A surface phenylalanine, set among several tyrosines, marks this site on a tetratricopeptide repeat protein from Saccharophagus degradans. The design against it was a 73-residue minibinder. All structures and binding changes here came from a computational model judging predicted interfaces, and none was measured.

Target sequence: MNNRIIFSVLLMLSSVCFAQSDFDRAEHLRMKKDYEEAIKHYYIAFESGSPEAAHWLGAFYYDGVGVPKNAAVAGAYFYAAANAGVVGSMVYLANMHISGNGVSKNCKKAEEWIRKFSNGSMPLAWVEQIADCKEKI

Starting binder: MDEEIREKFEQVLKISKSGGPTSEKIQEVRDLLLAVAALLEDADDDDDEEDKKEDFEMFVEMLKEVAKFERRA

The predicted pose of the binder on its target:
Amino acid sequence: MNNRIIFSVLLMLSSVCFAQSDFDRAEHLRMKKDYEEAIKHYYIAFESGSPEAAHWLGAFYYDGVGVPKNAAVAGAYFYAAANAGVVGSMVYLANMHISGNGVSKNCKKAEEWIRKFSNGSMPLAWVEQIADCKEKI
Amino acid sequence: MDEEIREKFEQVLKISKSGGPTSEKIQEVRDLLLAVAALLEDADDDDDEEDKKEDFEMFVEMLKEVAKFERRA
């Protein structure tokens, strides 16, 4: 009974294990500061559907760690991760849209990201930054 | 919007099949990707939620293809 169900569960667990395995290896390598090798495993994890891997690829391009700095490419990776729910990427995008770094300056888009990671509210820490953003349009 | 995004994605695929990743081709695929990202940022209130989701999913697949192309370098 249920050899197909058992087989399907084993295939599902195997897929999750492989995707998480590459992400975990990338994390280990990053903590050892082996950034070039970490990036290789983050790419594999991203291709397997890891939004957290997209976030870290974004961060590496943002700071030029292991790859030439490129804020616009960083923004693309953060956009992918943020739309999949990665809060850290939403924070990066909010700041980038406020300053126009790597993406267009867009105070409305920044406010949308802030409200998304703040359950609809505008935290006091962000109020002045958004007000300043809108004032200098 | 779907059609313009699809056209740019098809162009990325064409570049990636035309040969190995030179710095010029990498810049070309990046420029196409970033043009799509800009279109998604500028999507107006007239677009419905399912169309926006489909456009975003195409963007993510496009990003994966750009990443694959760059890794071949």

The binder began with helices 2 and 3 against the target. Its L34, L40, F56, F59 and L63 covered a largely hydrophobic patch that included target F46, A72, A76, Y77, Y79 and A80. Around it, binder R30 and E70 hydrogen-bonded to target Y61, binder E41 hydrogen-bonded to target H97, and binder R71 formed a salt bridge with target E47. Each variant was made from the best binder so far, called the reference, and compared with it.

Predicted binding after E70M+R71Y was much weaker. These helix 3 mutations removed the carboxylate that bonded to target Y61 and the positive charge that paired with target E47. The variant could not be placed reliably, so its contacts were unknown, but losing those polar interactions was a plausible cause.

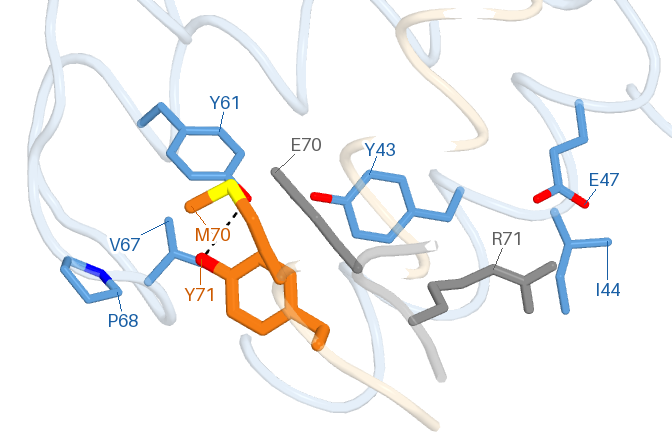
E70M+R71Y near target Y43, E47 and Y61, with old side chains in gray, new ones in orange and target residues in blue. Throughout, dashed lines are the polar contacts of just the one model drawn; the text follows the consensus of the predictions, so the two can differ.

With L40W+F59L in place, modelled binding was far weaker than for the reference. Binder L40 on helix 2 and F59 on helix 3 had both rested against target Y79, with F59 also covering target A76. No dependable pose emerged. Enlarging one side chain while shrinking the other may have spoiled their shared fit around the tyrosine.

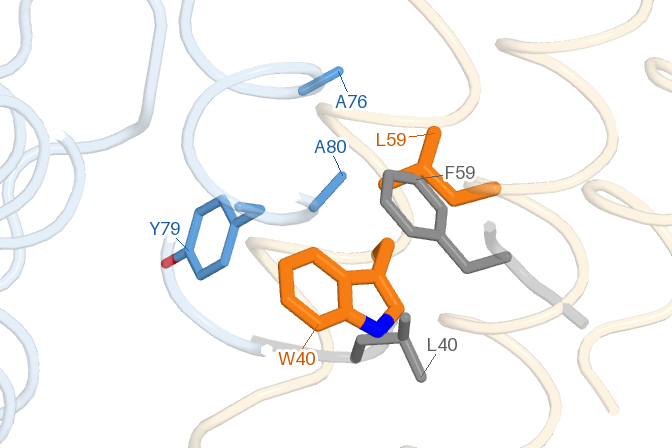
L40W+F59L beside target A76, Y79 and A80.

Against the reference, the R30D+L34Q variant lost on predicted affinity. Both helix 2 positions still touched their target partners, V73 and A72 respectively, but the short aspartate lacked arginine's hydrogen bond to target Y61, and glutamine put a polar group on a nonpolar spot. Binder E41 also moved its hydrogen bond from target H97 to the backbone of S104. Either mutation could have been responsible.

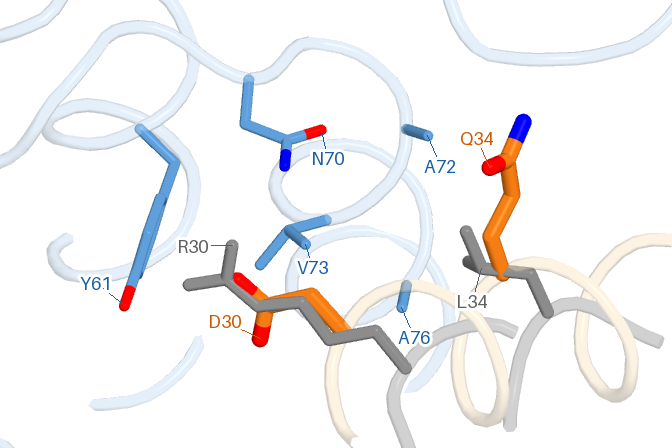
R30D+L34Q with target Y61, A72 and V73.

Think of A67M+R71Y as a downgrade to computed binding. On helix 3, methionine kept alanine's contact with target Y43 and reached F46 and Y77 as well. Tyrosine at binder position 71, however, left target Y43 for I39 and could not preserve the salt bridge to target E47. The extra packing apparently failed to cover the losses.

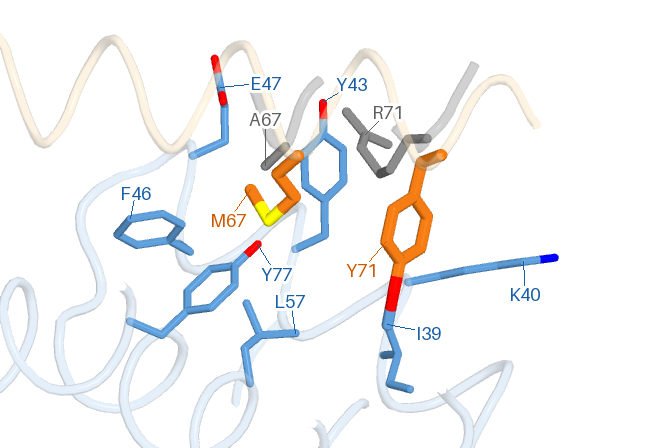
A67M+R71Y among target I39, Y43, F46, E47 and Y77.

A67R+E70F rendered the binder far less potent in the prediction. Binder A67 had sat against target Y43, where arginine may have been too bulky or too polar, and phenylalanine could not replace the hydrogen bond from binder E70 to target Y61. The modelled complex was too uncertain to check either idea.

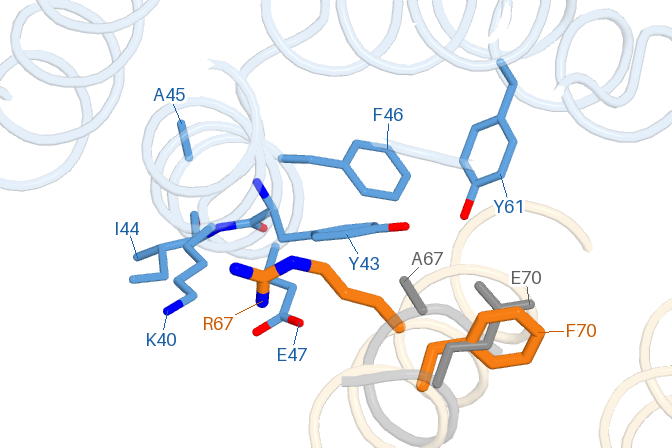
A67R+E70F laid onto the earlier design's pose, near target Y43, E47 and Y61.

Versus the reference, K53R+V60L was predicted to be the stronger binder, and it became the new reference. Both positions lay on helix 3. Binder V60 had only grazed target A80, whereas the longer leucine reached target F46. Position 53 made no lasting target contact as lysine or arginine. Better hydrophobic packing was therefore the likelier explanation, although neither mutation was tested alone.

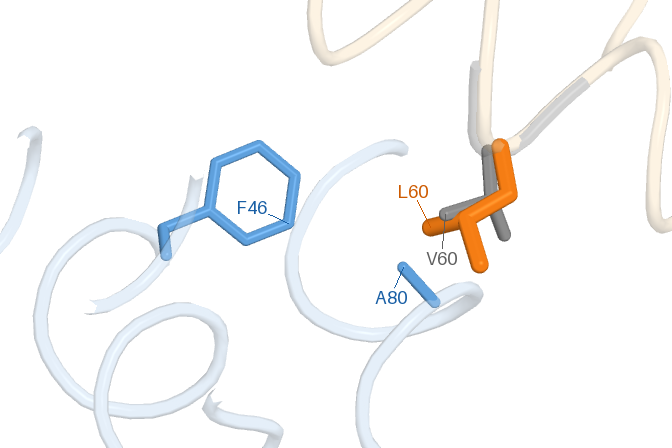
V60L with target F46 and A80.

Binding after L63A+K68R was computed to be much weaker. Binder L63, on helix 3, had nestled among target F46, A76 and Y77, while binder K68 lay against target E47. The variant had no trustworthy pose, but cutting leucine back to a methyl group would be expected to leave a hollow in the middle of the interface.

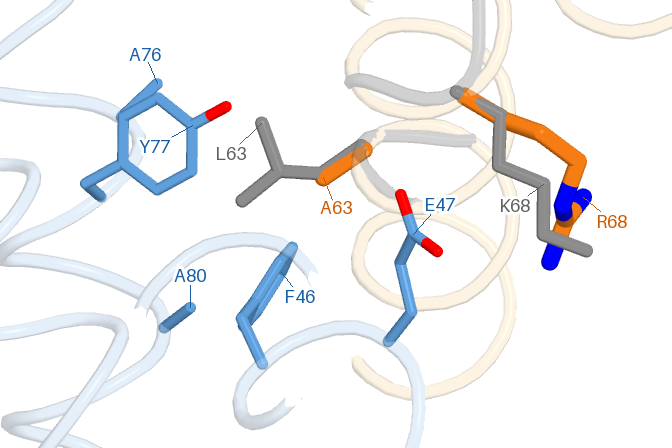
L63A+K68R superimposed on the earlier design's pose, with target F46, E47, A76 and Y77.

With D44E+K68R in place, predicted binding was about the same, so the reference stayed. Binder position 44, in a loop, had no stable target contact before or after. Arginine at 68 turned simple contact with target E47 into a salt bridge without evident benefit, perhaps because exposed charges gain little by trading water for each other. The tie also pointed toward L63A as the main problem in the previous variant.

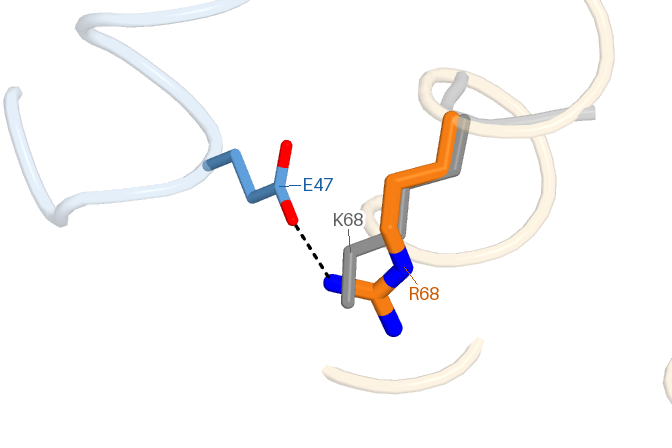
K68R beside target E47.

Against the reference, R30H+L34A tied on modelled affinity and was not kept. In this reference, binder R30 touched only target V73, and histidine added packing against target Y61. Alanine at 34 all but lost leucine's contact with target A72. Elsewhere, binder E70 gained a hydrogen bond to target Y43. Gains and losses may have cancelled.

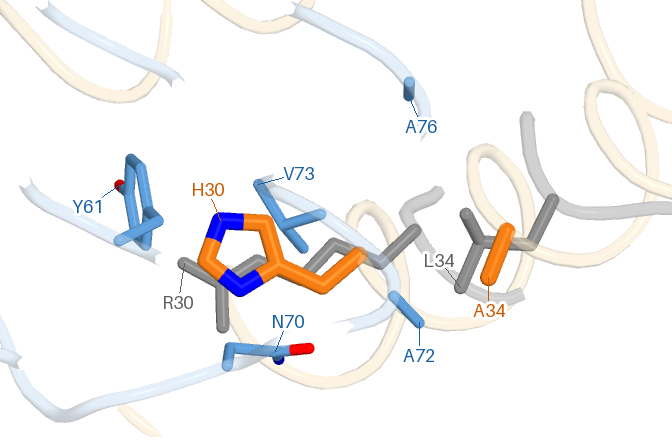
R30H+L34A near target Y61, A72 and V73.

R30H+D44E came out as an upgrade to predicted binding, and both mutations were carried forward. Histidine again lay against target Y61 and V73, while binder E44 remained without a steady partner. This time binder L34 was intact and added contact with target V73. Binder L33 took up contact with target A76 as binder L63 lost it, and binder A67 reached target Y77. Given the two preceding ties, a ring at 30 together with leucine at 34 seemed the best explanation, though a contribution from D44E could not be excluded.

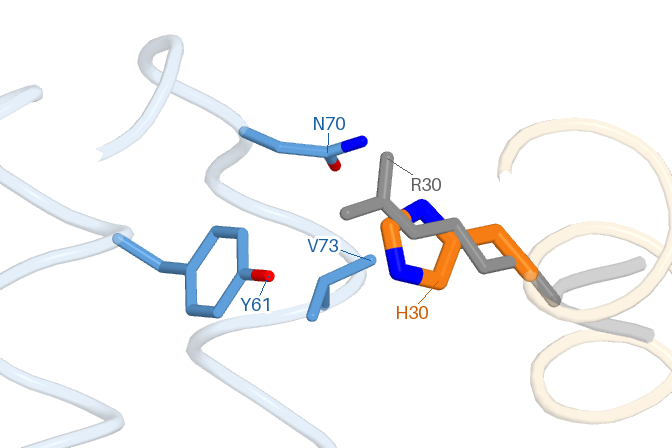
R30H with target Y61, N70 and V73.

M62V+L63A left the binder much less potent than the new reference, according to the model. Position 62 on helix 3 had no persistent target contact in either form. Alanine at 63 still touched target F46 but no longer Y77, and the binder shifted, with its A67 and E70 also losing their packing against that tyrosine. Both L63A variants thus suggested that the leucine's bulk helped seat helix 3.

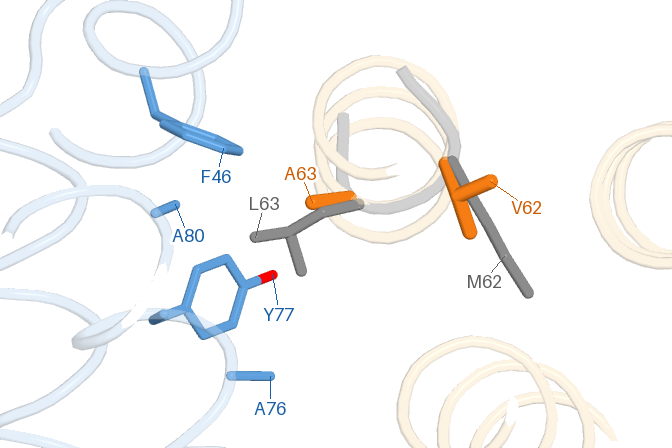
M62V+L63A with target F46, A76, Y77 and A80.

Versus the reference, K68R+F69Y was predicted to be the weaker binder by a wide margin. Binder residue 68 still lay against target E47, and its helix 3 neighbor at 69 engaged the target neither before nor after. Binder E70 did lose packing against target Y61 and Y77, hinting at an indirect disturbance, but contacts at the mutated positions did not explain so large a drop.

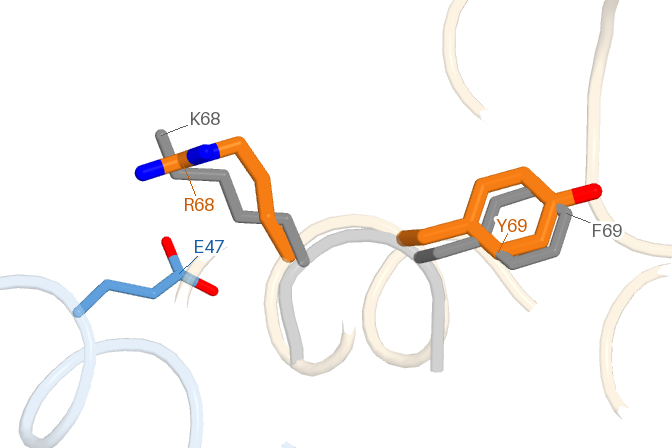
K68R+F69Y and target E47.

Modelled binding after L40A+K68R was far weaker. Alanine at 40 still touched target Y79 and gained a backbone hydrogen bond to it, while binder R68 formed a salt bridge with target E47. Along helix 2, however, H30 lost target Y61, L34 lost target V73, and E41 lost its hydrogen bond to target S104. The larger leucine may have held that helix in position, although K68R could have shared the blame.

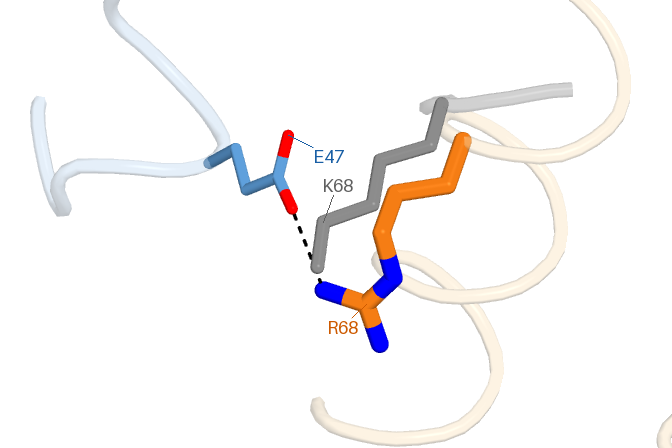
The K68R mutation next to target E47.

With D51E+M58I in place, computed binding was essentially level with the reference, which was retained. Neither helix 3 position contacted the target consistently before or after. The mutations preserved negative charge and hydrophobicity respectively, so a neutral result made chemical sense.

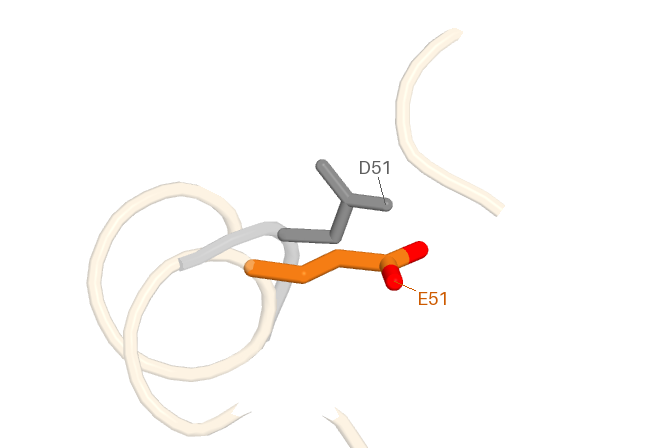
D51E, with no target residue close enough to be drawn.

Against the reference, E41D+R71H lost heavily on predicted affinity. Binder E41 on helix 2 had touched target H97 and hydrogen-bonded to S104, while binder R71 had stretched over target Y43 and I44 and paired with E47. The model found no convincing placement for the variant. Both replacements were shorter, and histidine is mostly neutral, so the binder may have lost its hold at both ends of the site.

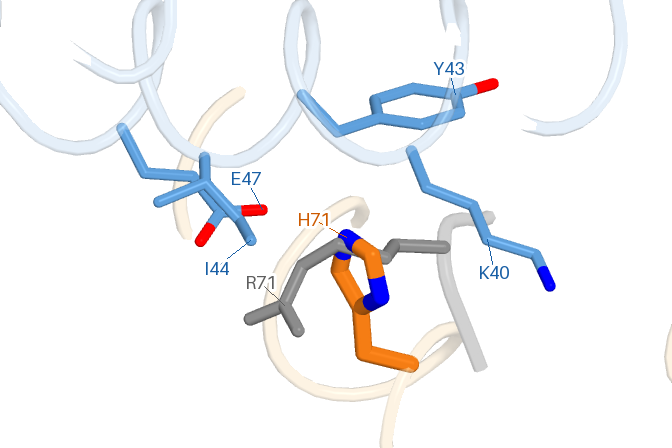
R71H laid onto the earlier design's pose, near target Y43, I44 and E47.

E41D+K64Y amounted to a large downgrade in expected binding. Binder K64 on helix 3 had lain against target F46, where a rigid tyrosine may have fitted less easily than a flexible lysine. Again, no reliable pose was available. The recurrence of E41D suggested that glutamate's reach toward target H97 and S104 mattered, but each time another interface residue had changed too.

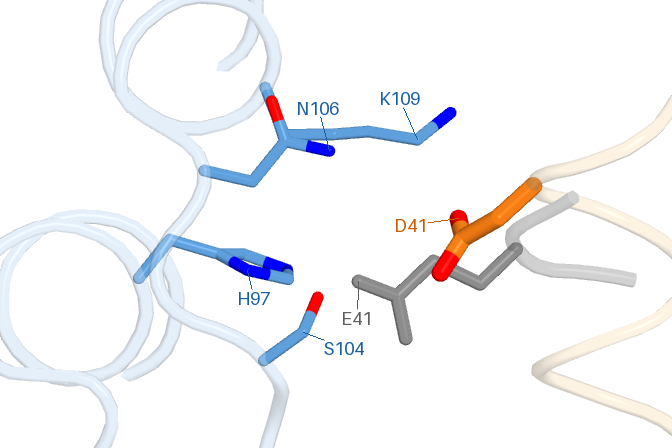
E41D superimposed on the earlier design's pose, with target H97, S104, N106 and K109.

E41Q+E70A was predicted to make the binder much less potent. In the reference, binder E70 both packed against and hydrogen-bonded to target Y43, Y61 and Y77, whereas alanine merely brushed Y43 and Y61. Glutamine at 41 lost the hydrogen bond to target S104 and made only glancing contact with target H97, V103 and K109. Since glutamine matches glutamate in length, charge may have mattered there, but the two mutations' effects could not be separated.

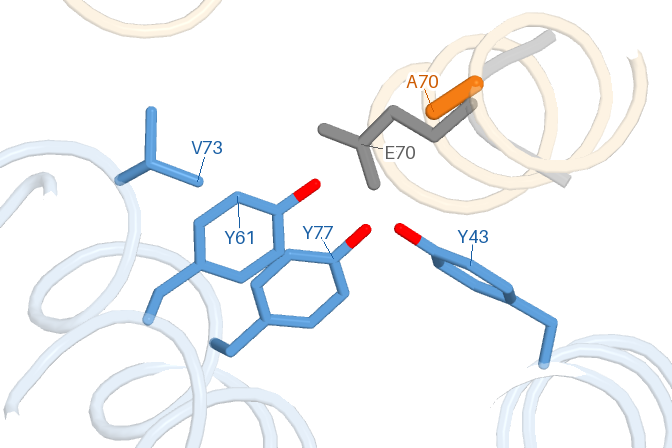
E70A among target Y43, Y61, V73 and Y77.

The best design overall carried R30H+D44E+K53R+V60L. It was predicted to bind more strongly than the starting binder, and its interface was modelled with confidence.

Final binder: MDEEIREKFEQVLKISKSGGPTSEKIQEVHDLLLAVAALLEDAEDDDDEEDKREDFEMFLEMLKEVAKFERRA

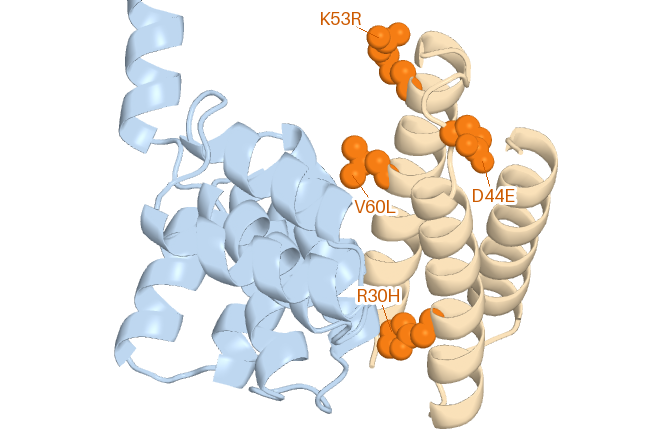
The whole final complex, with the target in pale blue, the binder in pale orange and side chains that differ from the start as orange spheres.

For this target, the predictions favored a well-filled hydrophobic center. That meant leucines at binder positions 60 and 63 against target F46, with L63 also reaching target Y77, and binder L40, F56 and F59 gathered around target Y79. On helix 2, the preferred arrangement was a histidine ring at 30 against target Y61 and V73, with leucines at 33 and 34 covering the target's small A76, A72 and V73. Alanine sufficed at binder position 67.

Around that center, the predictions favored charged side chains with enough reach: glutamate at binder position 70 for the hydroxyls of target Y43, Y61 and Y77, glutamate at 41 for target H97 and S104, and arginine at 71 for target E47. Binder D45 also paired with target K108, though it was never varied.

The changes to avoid, bearing in mind that mutations always came in pairs, were trimming binder L40 or L63 to alanine, shortening or neutralizing E41, E70 or R71, and putting bulkier residues at 40, 64 or 67. An added salt bridge from binder position 68 brought no predicted advantage. Conservative mutations away from the target were sometimes tolerated, but the variant containing F69Y cautioned against assuming so. The model favored extending the packing onto the target's aromatic rings while keeping the binder's polar anchors at 41, 70 and 71 in place.